Interviewer: The target is an HPt domain-containing protein from Rhodoblastus: MSLAHDEQNRSAPSCPIDLVHLSRQTMGDRALEHEVLALFERQASHIGGKLTTLETGADHVVRADLAHKLKGSARAVGAFAVAKAAENYEHSARAGLMRAMDSRQLQEALAEALGALRELNG

The starting antibody Fv, numbered sequentially along each chain, is: VH: EVQLVESGGGLVQPGGSLRLSCAASGFTFSSYIIHWVRQAPGKGLEWVASINPSNGITSYADSVKGRFTISADTSKNTAYLQMNSLRAEDTAVYYCARTNISRSRRRSTDRGLDYWGQGTLVTVSS VL: DIQMTQSPSSLSASVGDRVTITCRASQSDFSFLAWYQQKPGKAPKLLIYSATNLQSGVPSRFSGSRSGTDFTLTISSLQPEDFATYYCQQRSLNGIFTFGQGTKVEIK

Modelled complex:
Amino acid sequence: MSLAHDEQNRSAPSCPIDLVHLSRQTMGDRALEHEVLALFERQASHIGGKLTTLETGADHVVRADLAHKLKGSARAVGAFAVAKAAENYEHSARAGLMRAMDSRQLQEALAEALGALRELNG
Amino acid sequence: EVQLVESGGGLVQPGGSLRLSCAASGFTFSSYIIHWVRQAPGKGLEWVASINPSNGITSYADSVKGRFTISADTSKNTAYLQMNSLRAEDTAVYYCARTNISRSRRRSTDRGLDYWGQGTLVTVSS
Amino acid sequence: DIQMTQSPSSLSASVGDRVTITCRASQSDFSFLAWYQQKPGKAPKLLIYSATNLQSGVPSRFSGSRSGTDFTLTISSLQPEDFATYYCQQRSLNGIFTFGQGTKVEIK
């Protein structure tokens, strides 16, 4: 059913961080959840910035490794849109490609997740 | 003062079952995650399972998933490990240990396993 | 699953020596690492939590450090009571706790 596929693909990201997932991973330890989110915020900001800088060069192995790290961290905290965008970015970078769509989608996912983190931590 | 006392260990045949108990005293039970950690004779430490008694959330090592069940009874300040379908490789001293659940951003969020019981021996042998 | 590579598996040292034990995590995400000491026939004892924090009652000659996924336990001046087996332990964000294989510190 093509409409069912389209509806699944059109799901708006209303919560870039899956808080149920995070609660399971921290066993409901609220203080640990806050620390983990703060750590992810710092790492995601750092990697996002480095990827932007490296995209002006040609260092595809370093870009792929950074995206791989971001993918793992994002999955751990429940930032699944970031994880998927990082996976796509990693795949292209390892193939020696710099796709504008992959870079744009990663930066958009990061911006949404980091914005949500400000609200959760505020 | 703080105590974690394990019991229920013993000799059991492969395929058998045992239930271990970890009786806690000297602290607020619901403020700690309770862990089971085992150590086979002459070997290192292996985490088995954990429970947060305040909300019932559990976690298990892959080696015991589907065979072991951790539970807690807050009215008795006791955690349990139900071990089913036991295998020879489950032979170990089983320790109960605790981790403080931080309630404040000023404290470190992961305090490690800060108190351990003395362990109970489980032997799985034909 | 996360794997902890602890090294060395054993070492021989004299009283007064500086001893260094390392653990490497297989992932560089939000690893919370602790160090434990265990003497034969006894339960483990927590030394260091969150990579660098000294547990109350533990002598100041013990310290922990981190560089990326590499974690180090240092004993600045080994004492007779420090001959034991040492374990690192990681708590990952997937609710899994993993111990290193252990390092036996023996008298030379």

Designer: All structures and binding effects here are computed rather than measured, and may be mistaken.

Interviewer: Heavy Ser59 just grazes target Met27. Suppose we swap in heavy p.Ser59Val. Is that an upgrade?

Designer: More of a wash, by prediction, so the starting design remains the running best. Valine rests against target Met27, but light Phe32 loses target Glu35 and Leu39, which may cancel the benefit.

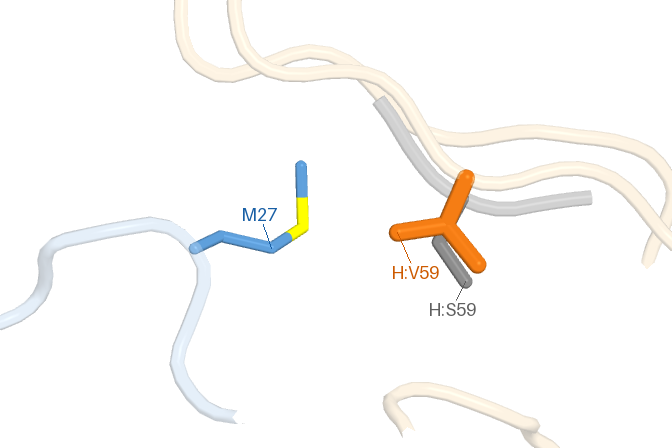
Heavy p.Ser59Val beside target Met27, with the old side chain gray, the new one orange and the target blue. Only one of the repeated predictions is pictured each time, with dashes for its possible hydrogen bonds; some don't hold up in repeat predictions, and the text doesn't count them.

Interviewer: Light Phe32 lies against target Leu32, Glu35, Val36 and Leu39, and light Leu93 against target Val36 and Ala76. After light p.Phe32Met + p.Leu93Ile, is binding more or less avid?

Designer: Less avid, the prediction says, so neither stays. No reliable placement emerges. Both replacements are hydrophobic, so shape may matter as well as greasiness.

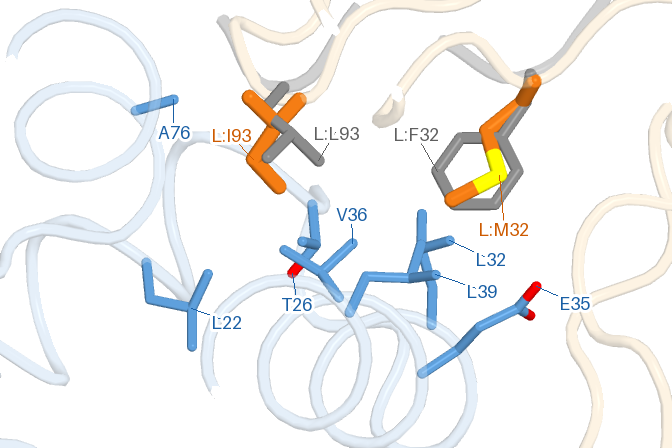
Light p.Phe32Met + p.Leu93Ile with target Leu32, Glu35, Val36, Leu39 and Ala76.

Interviewer: Light Phe30 nestles among target Leu39, Phe40, Ser73 and Val77. Light Arg91 touches target Leu32 and hydrogen-bonds to the backbone of target Thr26. With light p.Phe30Thr + p.Arg91Leu, would the binder hold more firmly?

Designer: No, less firmly in the prediction, and the pair is dropped. The binding geometry is uncertain, but losing a large ring and a hydrogen-bond donor could each contribute.

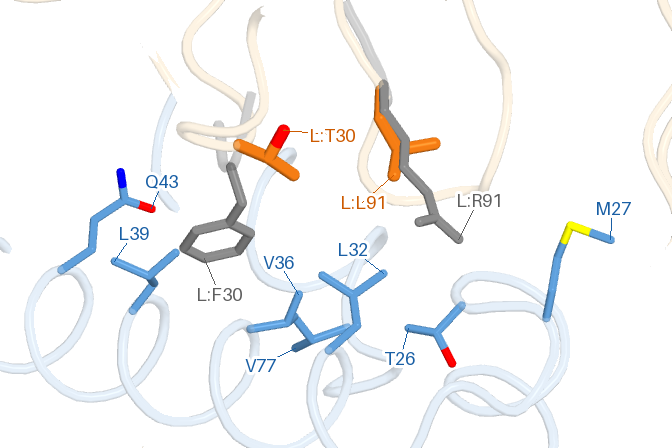
Light p.Phe30Thr + p.Arg91Leu overlaid on the earlier pose, with target Thr26, Leu32, Leu39 and Val77.

Interviewer: At those same positions, does light p.Phe30His + p.Arg91His improve binding, or is it a liability?

Designer: It's a large predicted liability, so the running best stands. There is no trustworthy arrangement to inspect. Histidine is more polar than phenylalanine and shorter than arginine, so it may fill neither role.

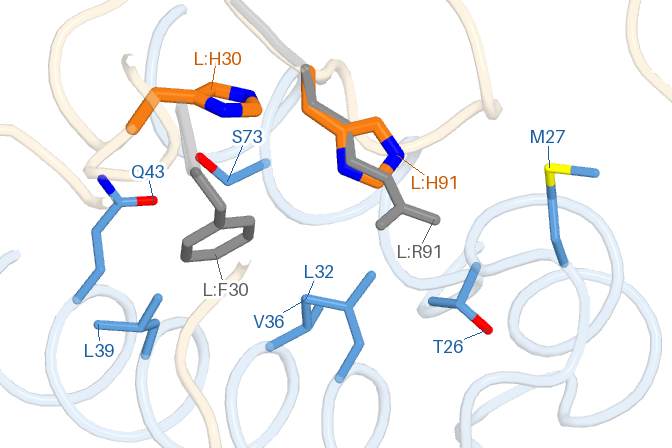
Light p.Phe30His + p.Arg91His overlaid on the earlier pose, with target Thr26, Leu32, Leu39 and Ser73.

Interviewer: Heavy Thr109, in CDR-H3, leans on target Ala31 and Leu32. Is heavy p.Thr109Pro worth it?

Designer: Not for binding. Little change is expected, and threonine stays. Proline only brushes target Glu35, and light Phe32 loses target Leu39. The contacts don't explain why this costs so little.

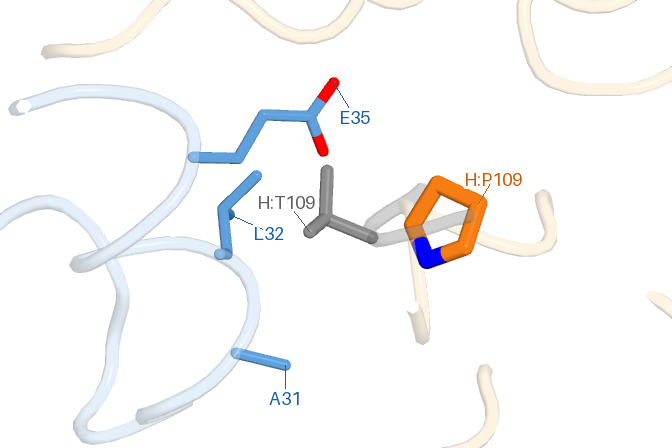
Heavy p.Thr109Pro with target Ala31, Leu32 and Glu35.

Interviewer: Heavy Ser50 contacts target Met27, heavy Ile51 hardly reaches it, and light Phe30 occupies the patch around target Phe40. Would heavy p.Ser50Phe + heavy p.Ile51Glu + light p.Phe30Trp be an upgrade?

Designer: No, a predicted downgrade, and none is kept. The complex is too uncertain to read. Crowding by the larger rings or a poorly placed charge could be responsible.

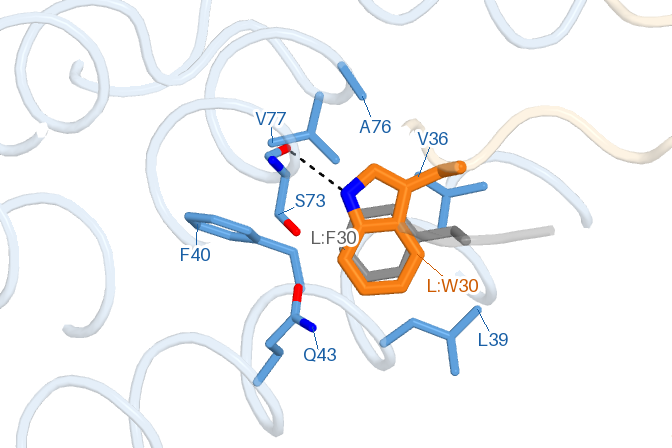
Light p.Phe30Trp with target Leu39, Phe40, Ser73 and Val77.

Interviewer: Heavy Ile51 skims target Met27, heavy Ile101 meets target Asp29, and light Phe32 covers the helix around target Val36. After heavy p.Ile51Trp + heavy p.Ile101Lys + light p.Phe32Tyr, does the antibody bind more or less avidly?

Designer: Far less avidly, as modelled, so all are discarded. With simultaneous changes and no dependable structure, I can't assign the blame.

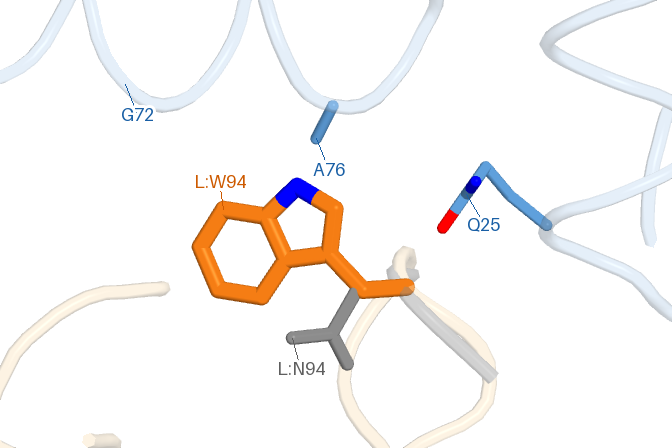
Light p.Asn94Trp with target Gln25, Gly72 and Ala76.

Interviewer: One step comes before that triple in the order, also from the starting design. Light Asn94 hydrogen-bonds through its backbone to target Gln25. With light p.Asn94Trp, would the hold be firmer?

Designer: No, weaker by prediction, so asparagine stays. Tryptophan keeps the backbone bond and also lies against target Gln25, so the contacts don't explain the loss. The triple containing light p.Phe32Tyr therefore also faces an unchanged running best.

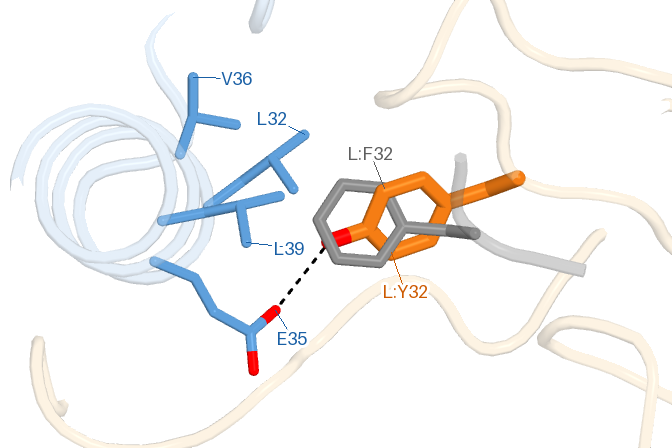
Light p.Phe32Tyr with target Leu32, Glu35, Val36 and Leu39.

Interviewer: Heavy Ser50 and, faintly, heavy Ile51 meet target Met27, while light Leu93 touches target Val36 and Ala76. Does heavy p.Ser50Ile + heavy p.Ile51Phe + light p.Leu93Met help, or is it a liability?

Designer: It's a severe predicted liability and is set aside. No credible docking results. Extra bulk near target Met27 is a possible cause, though nothing isolates it.

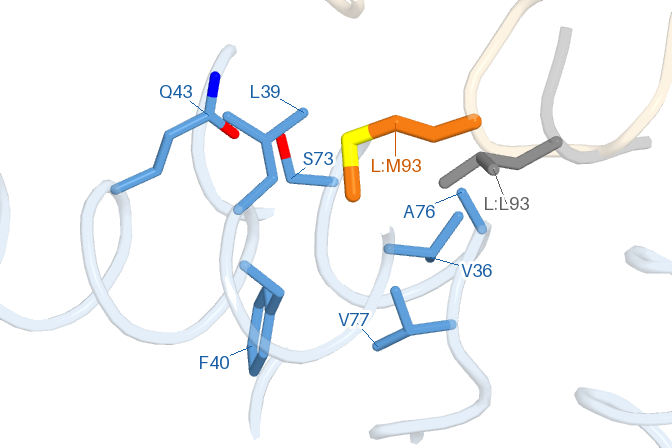
Light p.Leu93Met with target Val36, Leu39, Ala76 and Val77.

Interviewer: Heavy Arg111 has no lasting target contact, and light Gly95 only grazes target Gln25. Is heavy p.Arg111Thr + light p.Gly95Pro worth it?

Designer: Probably, yes. A gain is predicted, making this the running best. Neither new residue steadily touches the target, yet light Phe30 gains target Val36, light Leu93 gains target Gln25, and light Ile96 gains target Met27. Proline may settle CDR-L3 into a useful shape, although removing the arginine could matter too.

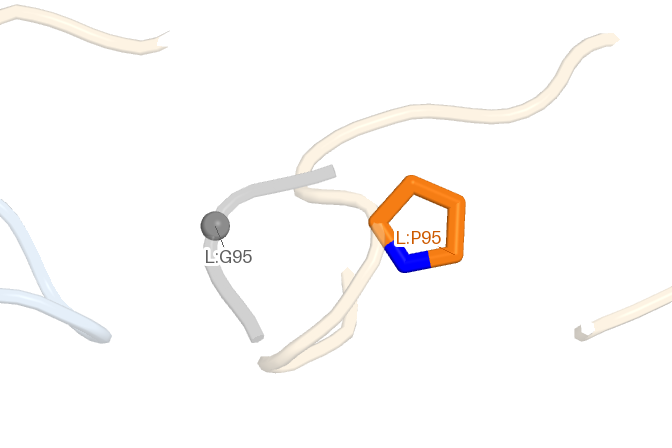
Light p.Gly95Pro, with no target residue near enough to draw.

Interviewer: Heavy Ile101 rests on target Asp29, and heavy Ser108 brushes target Glu35. Suppose we swap in heavy p.Ile101Val + p.Ser108Pro. An upgrade?

Designer: Yes, a predicted upgrade, and both join the running best. Valine keeps the contact with target Asp29, while proline just reaches target Ala31. The contacts change little, so a stiffer or better-fitting CDR-H3 is only a guess.

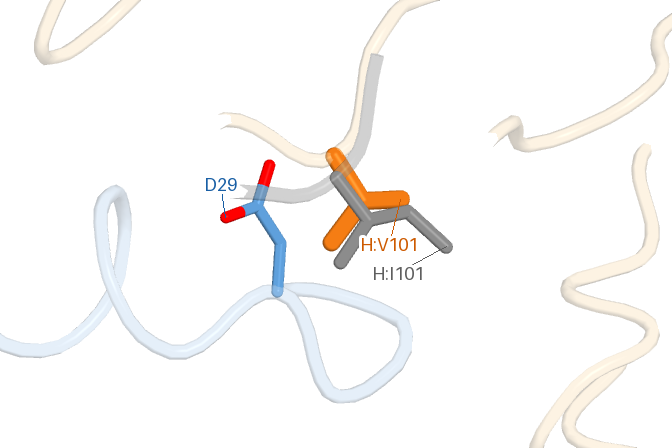
Heavy p.Ile101Val with target Asp29.

Interviewer: Heavy Thr58 makes glancing contact with target Met27. After heavy p.Thr58Val, is binding more or less avid?

Designer: Less avid, by prediction, so threonine stays. Valine is just as marginal, but light Asp29 loses a hydrogen bond to target Gln43 and a salt bridge to target Lys69, both present in the running best. Removing the hydroxyl may subtly shift how the antibody sits.

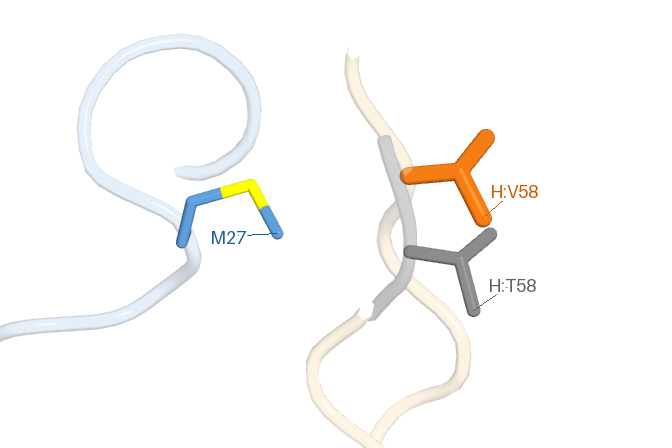
Heavy p.Thr58Val with target Met27.

Interviewer: Heavy Asn100 hardly reaches target Asp29. With heavy p.Asn100Lys, would the binder hold more firmly?

Designer: No, less firmly as computed, and the running best stands. Despite the opposite charges, lysine forms no salt bridge with target Asp29. Heavy Ser102 gains a backbone hydrogen bond to that residue, but heavy Val101 lets go of it, and light Asp29 loses target Gln43 and Lys69. Heavy Arg105 meets target Glu33 while nearing target Arg30, so repulsion may add to the cost.

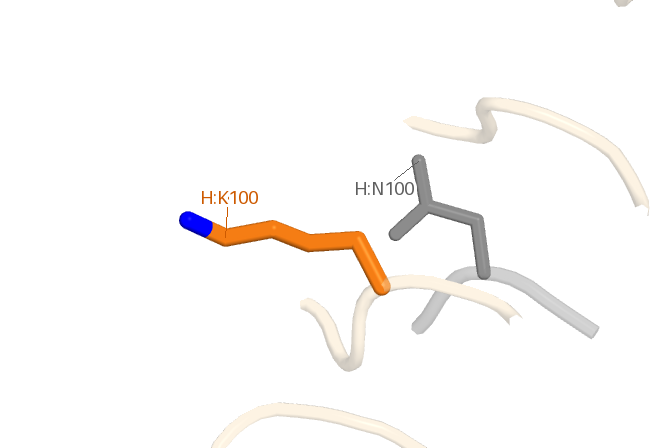
Heavy p.Asn100Lys, with no target residue near enough to draw.

Interviewer: Light Phe32 still covers target Leu32, Glu35, Val36 and Leu39. Does light p.Phe32Trp improve binding, or is it a liability?

Designer: It improves predicted binding and is carried forward. Tryptophan gives up target Leu39, keeps the others and hydrogen-bonds to target Glu35, while light Leu93 loses target Val77. The indole probably suits this partly greasy, partly acidic helix by offering both a broad ring and an NH donor.

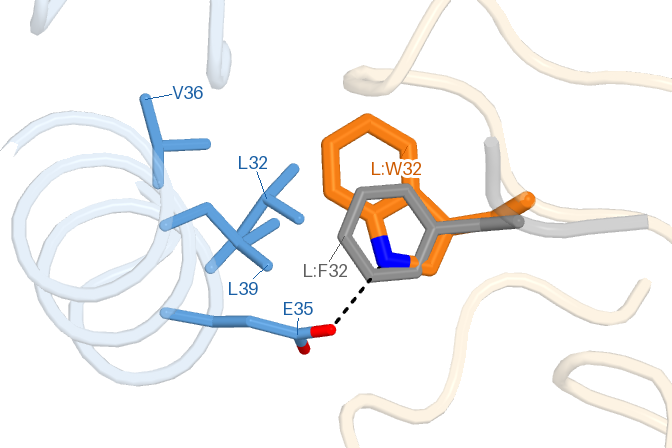
Light p.Phe32Trp with target Leu32, Glu35, Val36 and Leu39.

Interviewer: Heavy Asn100 skims target Asp29, heavy Arg105 lies against target His34, and light Asn94 now only grazes target Gln25. Is heavy p.Asn100Lys + heavy p.Arg105Pro + light p.Asn94Pro worth it?

Designer: Probably, yes. Binding is predicted to rise, and this becomes the running best. Heavy Pro105 contacts target Arg30 and His34, while the other new residues stay peripheral. Light Arg91 regains the backbone of target Thr26 and light Pro95 meets target Gln25, though light Leu93 loses target Ala76 and a backbone bond to target Gln25. Removing heavy Arg105 may avoid the repulsion suspected with lysine alone, but the credit belongs to the set.

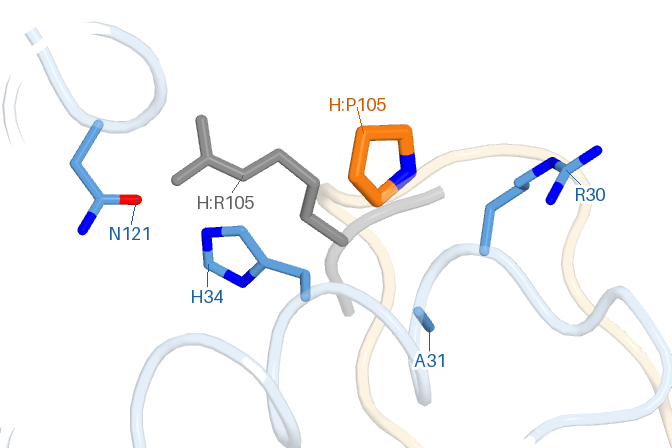
Heavy p.Arg105Pro with target Arg30, Ala31, His34 and Asn121.

Interviewer: Heavy Ser59 still just brushes target Met27. Suppose we swap in heavy p.Ser59Asp. Is that an upgrade?

Designer: No, a large predicted downgrade, so serine stays. Aspartate also scarcely meets target Met27. Heavy Ser102 trades its backbone bond with target Asp29 for one with target Ala31, which heavy Thr109 now touches too. That hardly explains the size of the drop. Since valine is tolerated in the starting design, the charge may be the problem.

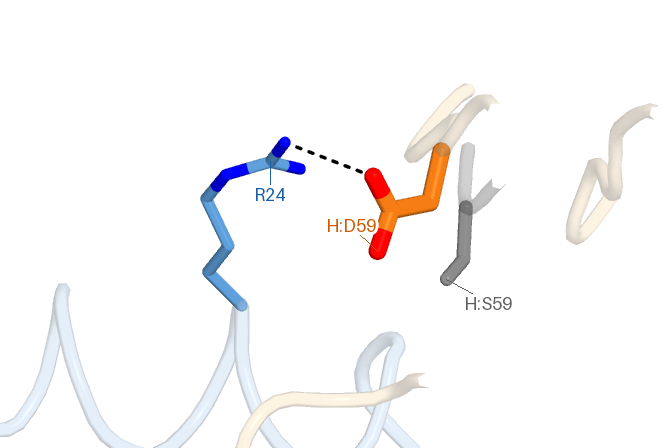
Heavy p.Ser59Asp with target Arg24.

Interviewer: Which design is best overall?

Designer: The one carrying heavy p.Asn100Lys + p.Ile101Val + p.Arg105Pro + p.Ser108Pro + p.Arg111Thr and light p.Phe32Trp + p.Asn94Pro + p.Gly95Pro. It is predicted to bind far better than the start, with a confidently modelled interface. Its sequence is: VH: EVQLVESGGGLVQPGGSLRLSCAASGFTFSSYIIHWVRQAPGKGLEWVASINPSNGITSYADSVKGRFTISADTSKNTAYLQMNSLRAEDTAVYYCARTKVSRSPRRPTDTGLDYWGQGTLVTVSS VL: DIQMTQSPSSLSASVGDRVTITCRASQSDFSWLAWYQQKPGKAPKLLIYSATNLQSGVPSRFSGSRSGTDFTLTISSLQPEDFATYYCQQRSLPPIFTFGQGTKVEIK

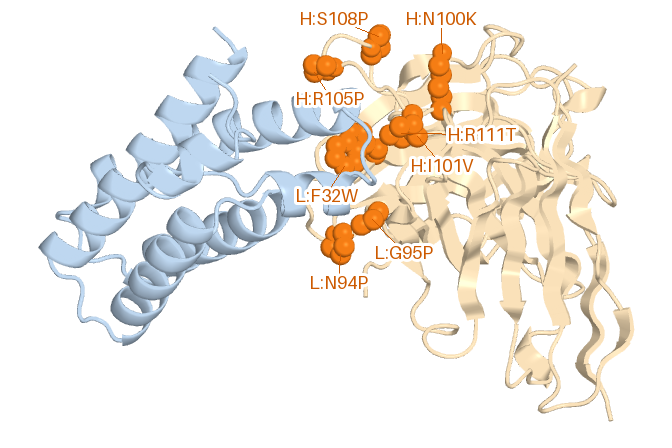
The final complex, with the target pale blue, the binder pale orange and the changed side chains as orange spheres.

Interviewer: What does this target want from a binder?

Designer: On the target's helices, the predictions favor aromatic and aliphatic side chains: light Phe30 against target Leu39, Phe40 and Val77, light Leu93 against target Val36, and light Trp32 covering target Leu32 while bonding to target Glu35. The acidic light Asp29 pairs with target Gln43 and Lys69.

Around target Met27, they favor small heavy Ser50 among hydrophobic heavy Ile33, heavy Ile57, light Pro95 and light Phe97. Donors hold the target backbone: heavy Asn52 and Asn55 at target Met27, and light Arg91 at target Thr26. Heavy Ser102, Ser104 and Thr109 add hydrogen bonds between target Asp29 and Glu35, and combinations that put prolines into CDR-H3 and CDR-L3 fare well.

They disfavor aspartate at heavy 59, valine at heavy 58, tryptophan at light 94, and lysine at heavy 100 on its own. Enlarging heavy Ser50 or replacing heavy Ile51, light Phe30, light Arg91 or light Leu93 also looks risky, though that evidence comes only from combined mutations.